Minibinder variants against a bacterial RelE/ParE family toxin

The target is a bacterial type II toxin-antitoxin system RelE/ParE family toxin.

Target sequence: MKIMDGQTDVSSLADLGSVAVRLLCSGDFTALATQFGYALAYDRDPAVAIREELALSLSDLGASTLGPPPDQLPSVSYFEPNDTRLFALVEQYIPTDRTGHVLLELIVSSQGADKHVVLEQISAAA

Starting binder sequence: SREVKAKIAALIDSDLPQAAFDARRDELNEEIGGVPDRRLAARFRFALREARENRDPEKDRRLLNQ

Backbone model:
Amino acid sequence: MKIMDGQTDVSSLADLGSVAVRLLCSGDFTALATQFGYALAYDRDPAVAIREELALSLSDLGASTLGPPPDQLPSVSYFEPNDTRLFALVEQYIPTDRTGHVLLELIVSSQGADKHVVLEQISAAA
Amino acid sequence: SREVKAKIAALIDSDLPQAAFDARRDELNEEIGGVPDRRLAARFRFALREARENRDPEKDRRLLNQ
């Protein structure tokens, strides 16, 4: 997803994180993949890769389902200037039906004058 | 994460065919998932994506070491 320079503040990026979290929680992997892509899909269908990674994460936690989207806003952190083109990281811990959480991460990267938001990682977290 | 970084550096320097590179990358991505510093983990993943796309070990090691 390409974003404008006026959309790189904490509130704007947190809102994008909330959209991604709601799509994951509702199991709309096609919409999530269409809007955000998935950086770790590589040669796989991104929607399939997202579904598989969520399933593995839940299995690692001994959980069956994600809980509802949390009330807390996603956290936003910015990279120091660097050669990696990495601009910001958006994180949300999502409760499950067990004691563990699934962590959703978005990466904001720069390429020339443009910024892009991509789904970076879905993982098991305590 | 020094151990994870060393494994990434070894893969970047390798002469593996693309399929073997990708298999090893997938293993390392699991280990990178365990790195507590999430921005550092993102830098590691970026270095692996760049190495896969543009096999330039000198550049890729510099990106990893930032």

Every structure and binding outcome described here comes from prediction, and none has been measured.

The first variant makes the replacement Arg25→Val in helix 2 of the binder, where the arginine lies against target Tyr42. Computed binding goes down, and the starting design remains the running best. The variant cannot be placed reliably on the target. Valine may be too short to cover the tyrosine ring, a contact that could matter in this version of the interface.

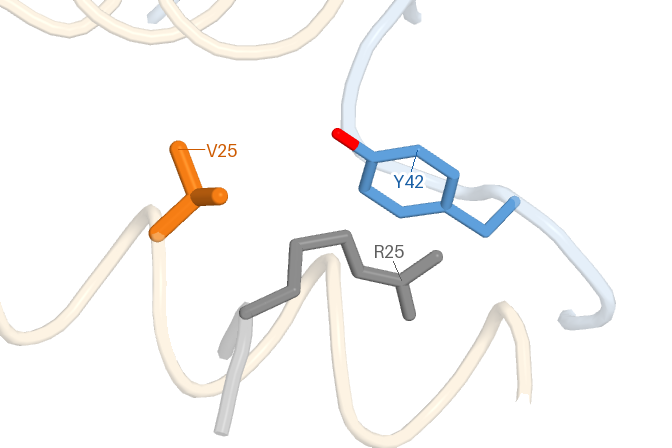
Arg25→Val near target Tyr42, with the variant overlaid on the earlier pose, the old side chain in gray, the new one in orange and the target residue in blue. In every panel, a dashed line is a polar contact in that particular model; only those that persist from model to model count as bonds in the text.

Arg25→Lys + Arg38→Glu changes the same neighbor of target Tyr42 along with a helix 3 arginine that touches target Glu91 and Leu103 and forms a salt bridge with Glu105. The pair is computed to be unfavorable, and no dependable complex emerges. A glutamate facing acidic target residues would probably be repelled, though the lysine may share the blame.

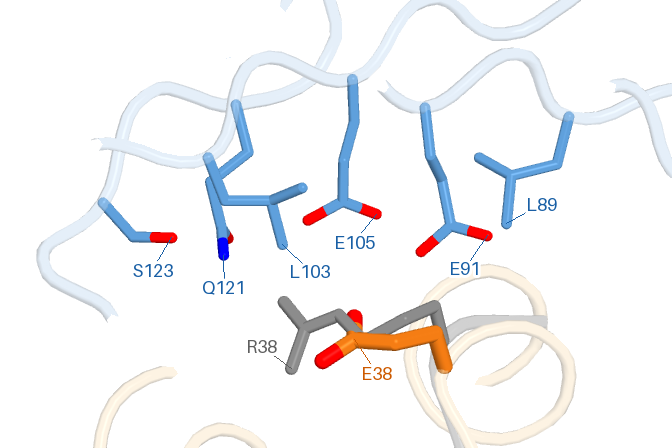
Arg38→Glu with target Glu91, Leu103, Glu105 and their neighbors.

In Arg39→Glu + Arg49→Lys, both sites lie in helix 3. Binder Arg39 hydrogen-bonds to the backbone of target Tyr78 and rests against Phe79 and Leu89, while binder Arg49 touches target Tyr42 and pairs with Glu120. Computed binding goes down sharply, leaving the binder's position uncertain. Glutamate cannot donate the backbone hydrogen bond, which is a likely cause, but its effect is not separated from that of the lysine.

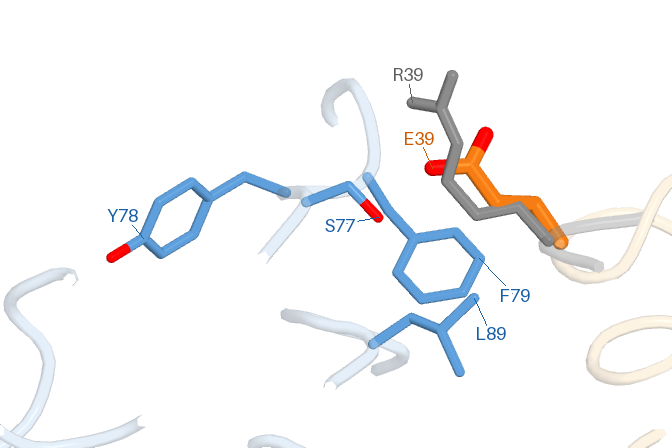
Arg39→Glu beside target Ser77, Tyr78, Phe79 and Leu89.

Arg39→Lys + Phe46→Gln alters the arginine bonded to target Tyr78 and a helix 3 phenylalanine that sits against target Thr84 and Leu86. This variant is computed to be favorable and becomes the running best. Lys39 keeps the arginine's contacts, and Gln46 keeps those of the phenylalanine while adding a hydrogen bond to the backbone of target Thr84. Elsewhere, binder Asn29 gains a hydrogen bond to target Tyr42, and binder Arg45 stops packing against target Gln121. Giving the target's loop backbone a polar partner may explain the gain, although neither replacement is tested alone.

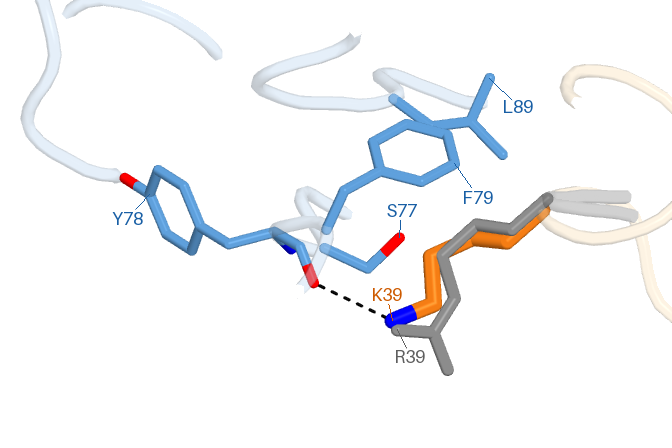
Arg39→Lys beside target Ser77, Tyr78, Phe79 and Leu89.

Arg25→Met replaces the helix 2 arginine that leans on target Tyr42. Computed binding is essentially unchanged, and the replacement is not kept. Methionine reaches the same ring, which suggests that this contact relies on the nonpolar length of the side chain more than on its charge.

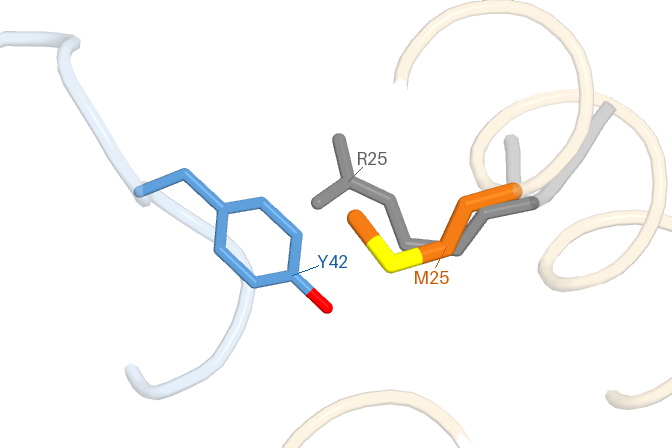
Arg25→Met next to target Tyr42.

With Lys39→Ile, the binder exchanges the lysine that bonds to the backbone of target Tyr78 and lies along Phe79 and Leu89. The replacement is expected to hurt badly, and the prediction settles on no clear binding arrangement. Isoleucine is shorter, branched and has no side-chain donor. Together with the earlier glutamate variant, this points to a need for a long hydrogen-bond donor here.

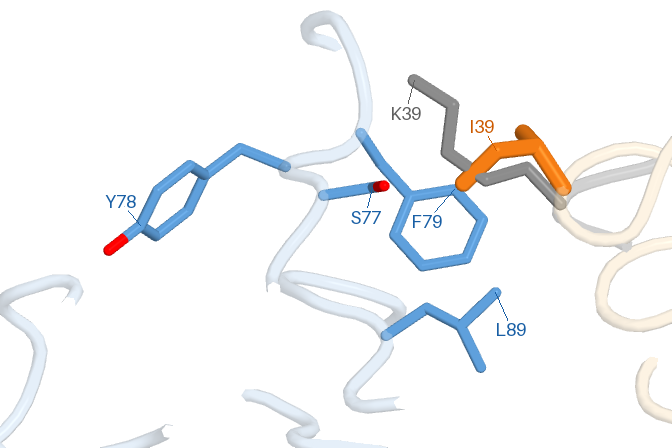
Lys39→Ile with target Ser77, Tyr78, Phe79 and Leu89.

Ala42→Met enlarges a helix 3 residue that touches target Phe79 in the running best. Computed binding goes down. The methionine contacts target Phe79, Ile107 and Glu120, while binder Arg45 loses its packing against Glu120. The larger side chain probably crowds its neighbor, so added contact need not mean a better fit.

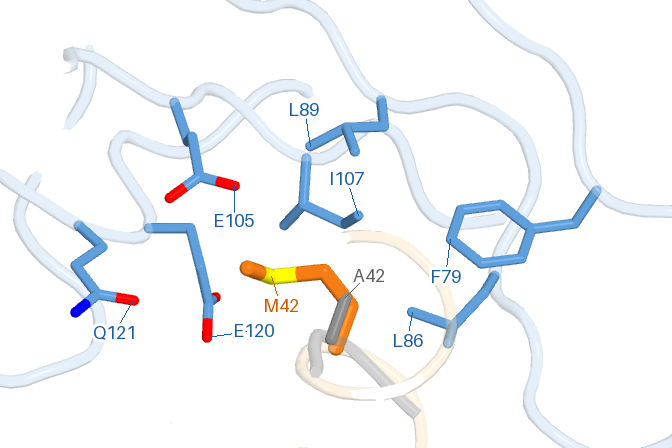
Ala42→Met among target residues including Phe79, Ile107 and Glu120.

Arg25→Phe puts an aromatic ring where the arginine meets target Tyr42. The change is computed to be neutral, so the running best stands. Phenylalanine also lies against the tyrosine, and binder Arg45 no longer packs against target Glu120. A ring seems to serve about as well here as a long flexible chain.

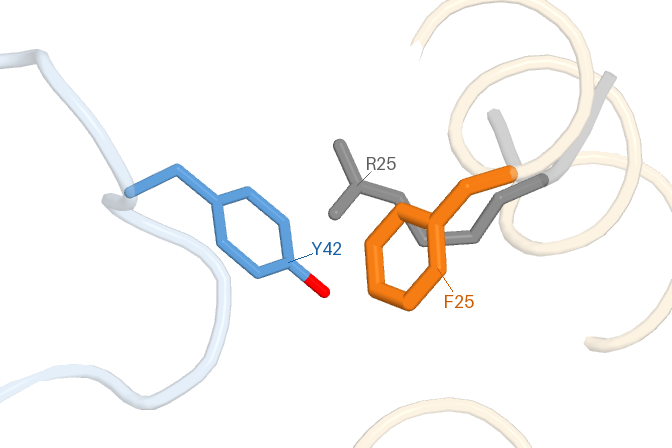
Arg25→Phe next to target Tyr42.

Arg45→Gly + Gln46→Asn shortens adjacent residues in helix 3. Binder Arg45 has packing and a salt bridge with target Glu120 and a hydrogen bond to Gln121, while binder Gln46 touches target Thr84 and Leu86 and bonds to the Thr84 backbone. Computed binding stays about level, and neither replacement is carried forward. Gly45 only grazes target Glu120, and Asn46 retains just the contact with target Leu86. Binder Lys39 loses touch with target Leu89, but binder Arg49 and Gln66 pick up target Ala39 and Thr84, respectively. These shifts may offset the losses, though the contacts do not fully explain the tolerance.

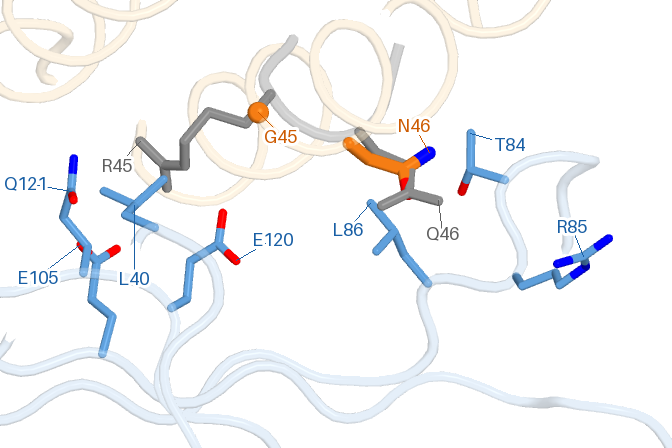
Arg45→Gly + Gln46→Asn with target residues including Thr84, Leu86, Glu120 and Gln121.

In helix 4, Leu63→Ala trims a side chain that rests on target Asp83 and Thr84. It is expected neither to help nor to hurt, and leucine stays. Alanine makes no lasting contact with the target, so the leucine's packing on this polar loop probably contributes little.

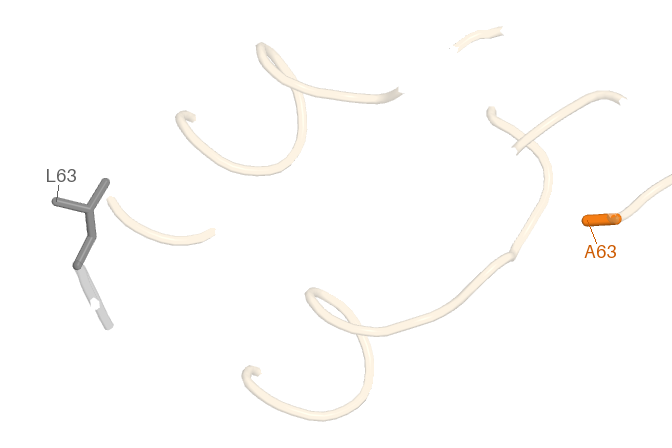
Leu63→Ala, with the old binder overlaid on the new pose and no target residue near enough to draw.

Gly33→Lys adds a side chain in helix 2, where the glycine only brushes target Gln121. Computed binding goes up, and Lys33 joins the running best. The lysine forms a salt bridge with target Glu53 and lies against Gln121 and Ser123. Binder Lys39 gives up its contact with target Leu89, and binder Arg45 its hydrogen bond to target Gln121. The new charge pair likely outweighs these losses, and it may also ease repulsion between target Glu53 and nearby binder Glu30.

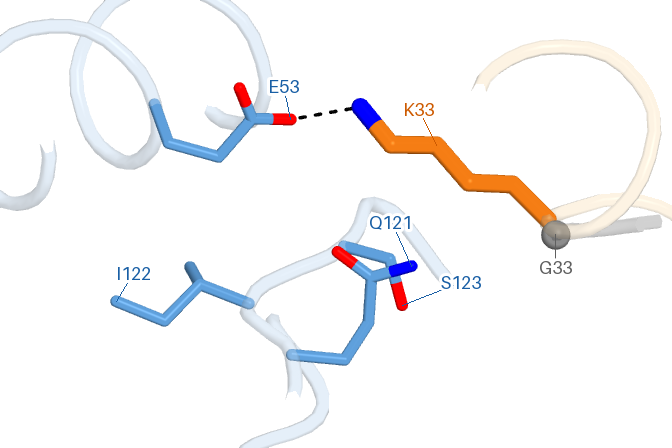
Gly33→Lys with target Glu53, Gln121, Ile122 and Ser123.

Arg45→Glu + Glu50→Lys reverses charges in helix 3, where binder Arg45 forms a salt bridge with target Glu120 and binder Glu50 with target Arg85. The combination is computed to be strongly unfavorable and yields no trustworthy model of the complex. Each new residue would face a charge of its own sign, so repulsion at either site or both is a plausible cause.

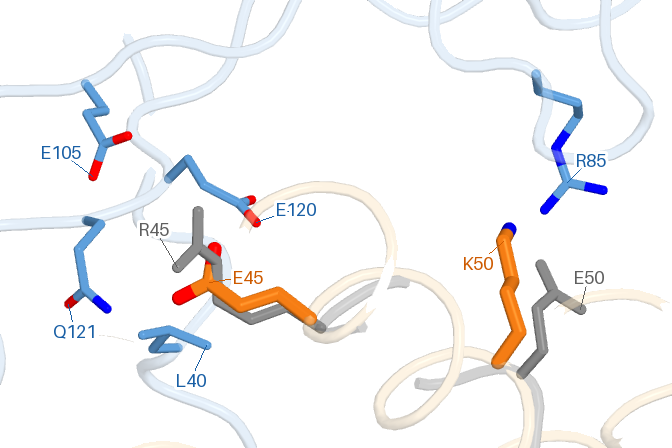
Arg45→Glu + Glu50→Lys overlaid on the earlier pose, with target residues including Arg85, Glu105 and Glu120.

Arg43→His changes a helix 3 residue lying across target Phe79 and Leu86. Computed binding holds steady, and the running best keeps its arginine. Histidine touches the same residues, suggesting that this hydrophobic patch accepts different side chains as cover and does not require a positive charge.

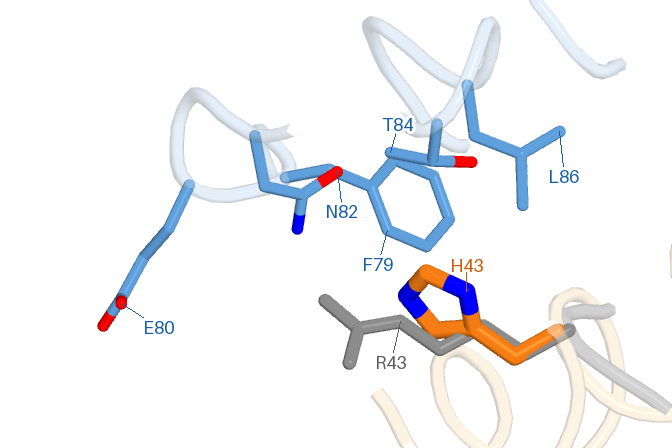
Arg43→His with target Phe79, Leu86 and nearby residues.

Arg25→Ile + Arg45→Gln replaces both the arginine against target Tyr42 and the one paired with target Glu120. Together they are expected to hurt greatly, and the docking is too uncertain to show new contacts. Weakening both sites at once may be more than the interface tolerates. The lost salt bridge is an incomplete explanation, because the Gly45 variant lacks it too and is computed to be neutral.

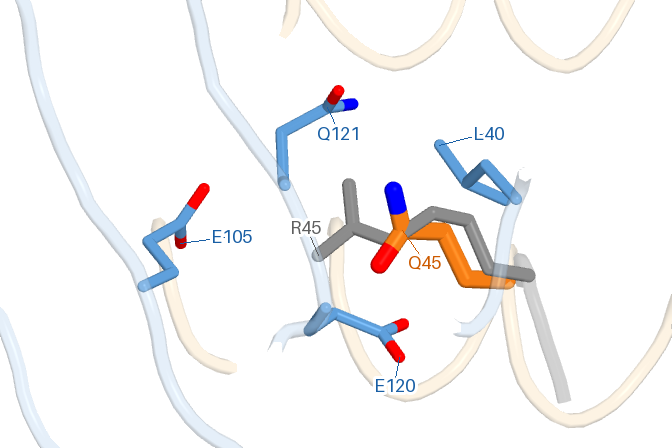
Arg45→Gln overlaid on the earlier pose, with target Leu40, Glu105, Glu120 and Gln121.

Arg25→Val + Glu50→Ile puts branched nonpolar residues in place of the arginine on target Tyr42 and the glutamate paired with target Arg85. Computed binding goes up, and both replacements enter the running best. Val25 hardly reaches the tyrosine, while Ile50 trades the salt bridge for packing against target Thr84. Binder Arg52 now meets target Tyr42, and binder Arg45 lies against target Gln121. Since valine alone is unfavorable in the starting design, Ile50 may drive the gain while Arg52 takes over the tyrosine. The binder has changed elsewhere since then, however, so the credit remains uncertain.

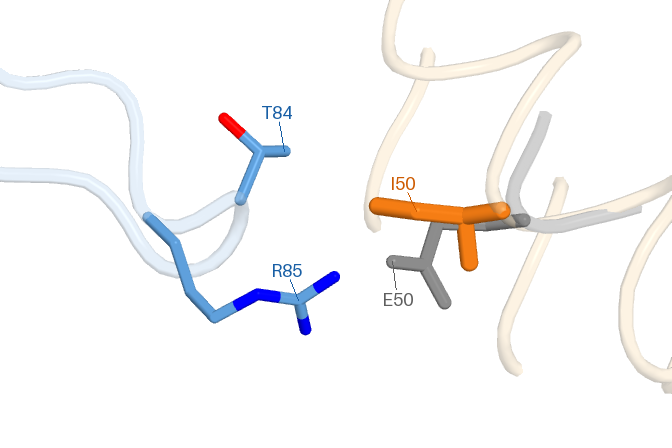
Glu50→Ile beside target Thr84 and Arg85.

Ala47→Val enlarges a helix 3 residue that has no consistent contact with the target. The replacement is computed to be favorable and is carried forward. Valine makes only glancing contact with target Thr84, too little to explain the result. It may instead improve packing within the binder.

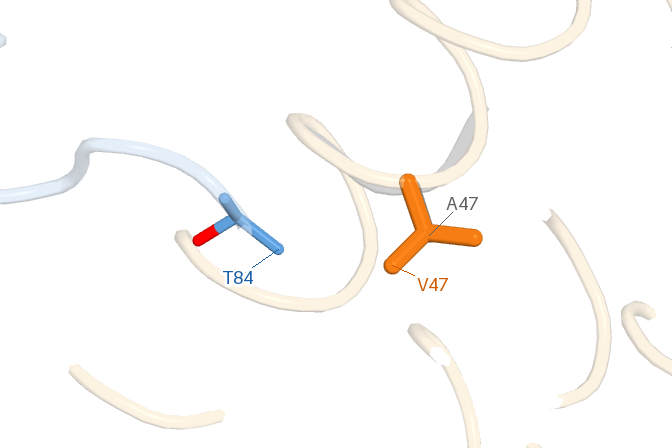
Ala47→Val near target Thr84.

The best design overall carries Arg25→Val + Gly33→Lys + Arg39→Lys + Phe46→Gln + Ala47→Val + Glu50→Ile. Its computed binding is far above that of the starting design, and its interface is predicted with confidence.

Final binder sequence: SREVKAKIAALIDSDLPQAAFDARVDELNEEIKGVPDRKLAARFRQVLRIARENRDPEKDRRLLNQ

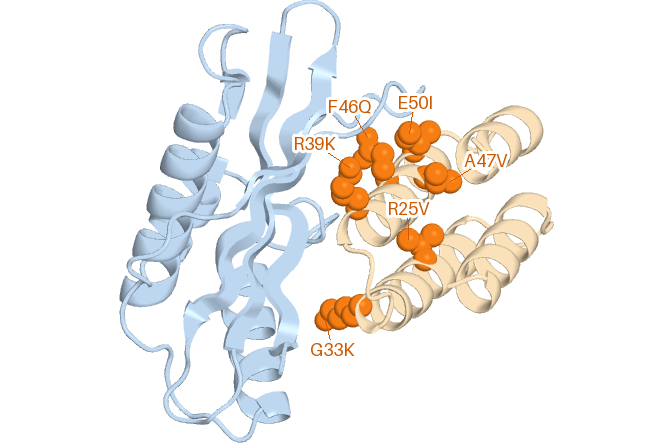
The whole final complex, with the target in pale blue, the binder in pale orange and the side chains that differ from the start as orange spheres.

Against this target, the predictions favor an interface carried by binder helix 3, with positive charges facing the target's glutamates. Binder Arg38 pairs with target Glu105, binder Arg45 with target Glu105 and Glu120, and binder Arg49 with target Glu120, while binder Lys33 reaches from helix 2 to target Glu53. Along the target stretch from Tyr78 to Leu86, they favor side chains that hydrogen-bond to the backbone, namely lysine or arginine at binder position 39 and glutamine at 46. Around these, the preferred pattern is a small residue at 42, valine at 47 and a nonpolar isoleucine at 50, although the choices at 46 and 50 are supported only in combination with other replacements.

Binder positions 43 and 63 appear more permissive. Position 25 accepts long or aromatic side chains, and valine fares well there only in designs where binder Arg52 covers target Tyr42. The predictions argue against a bulky residue at 42, a branched nonpolar residue at 39, and isoleucine at 25 combined with glutamine at 45. On the evidence of paired replacements, they also disfavor acidic residues at 38, 39 and 45 and a positive charge at 50.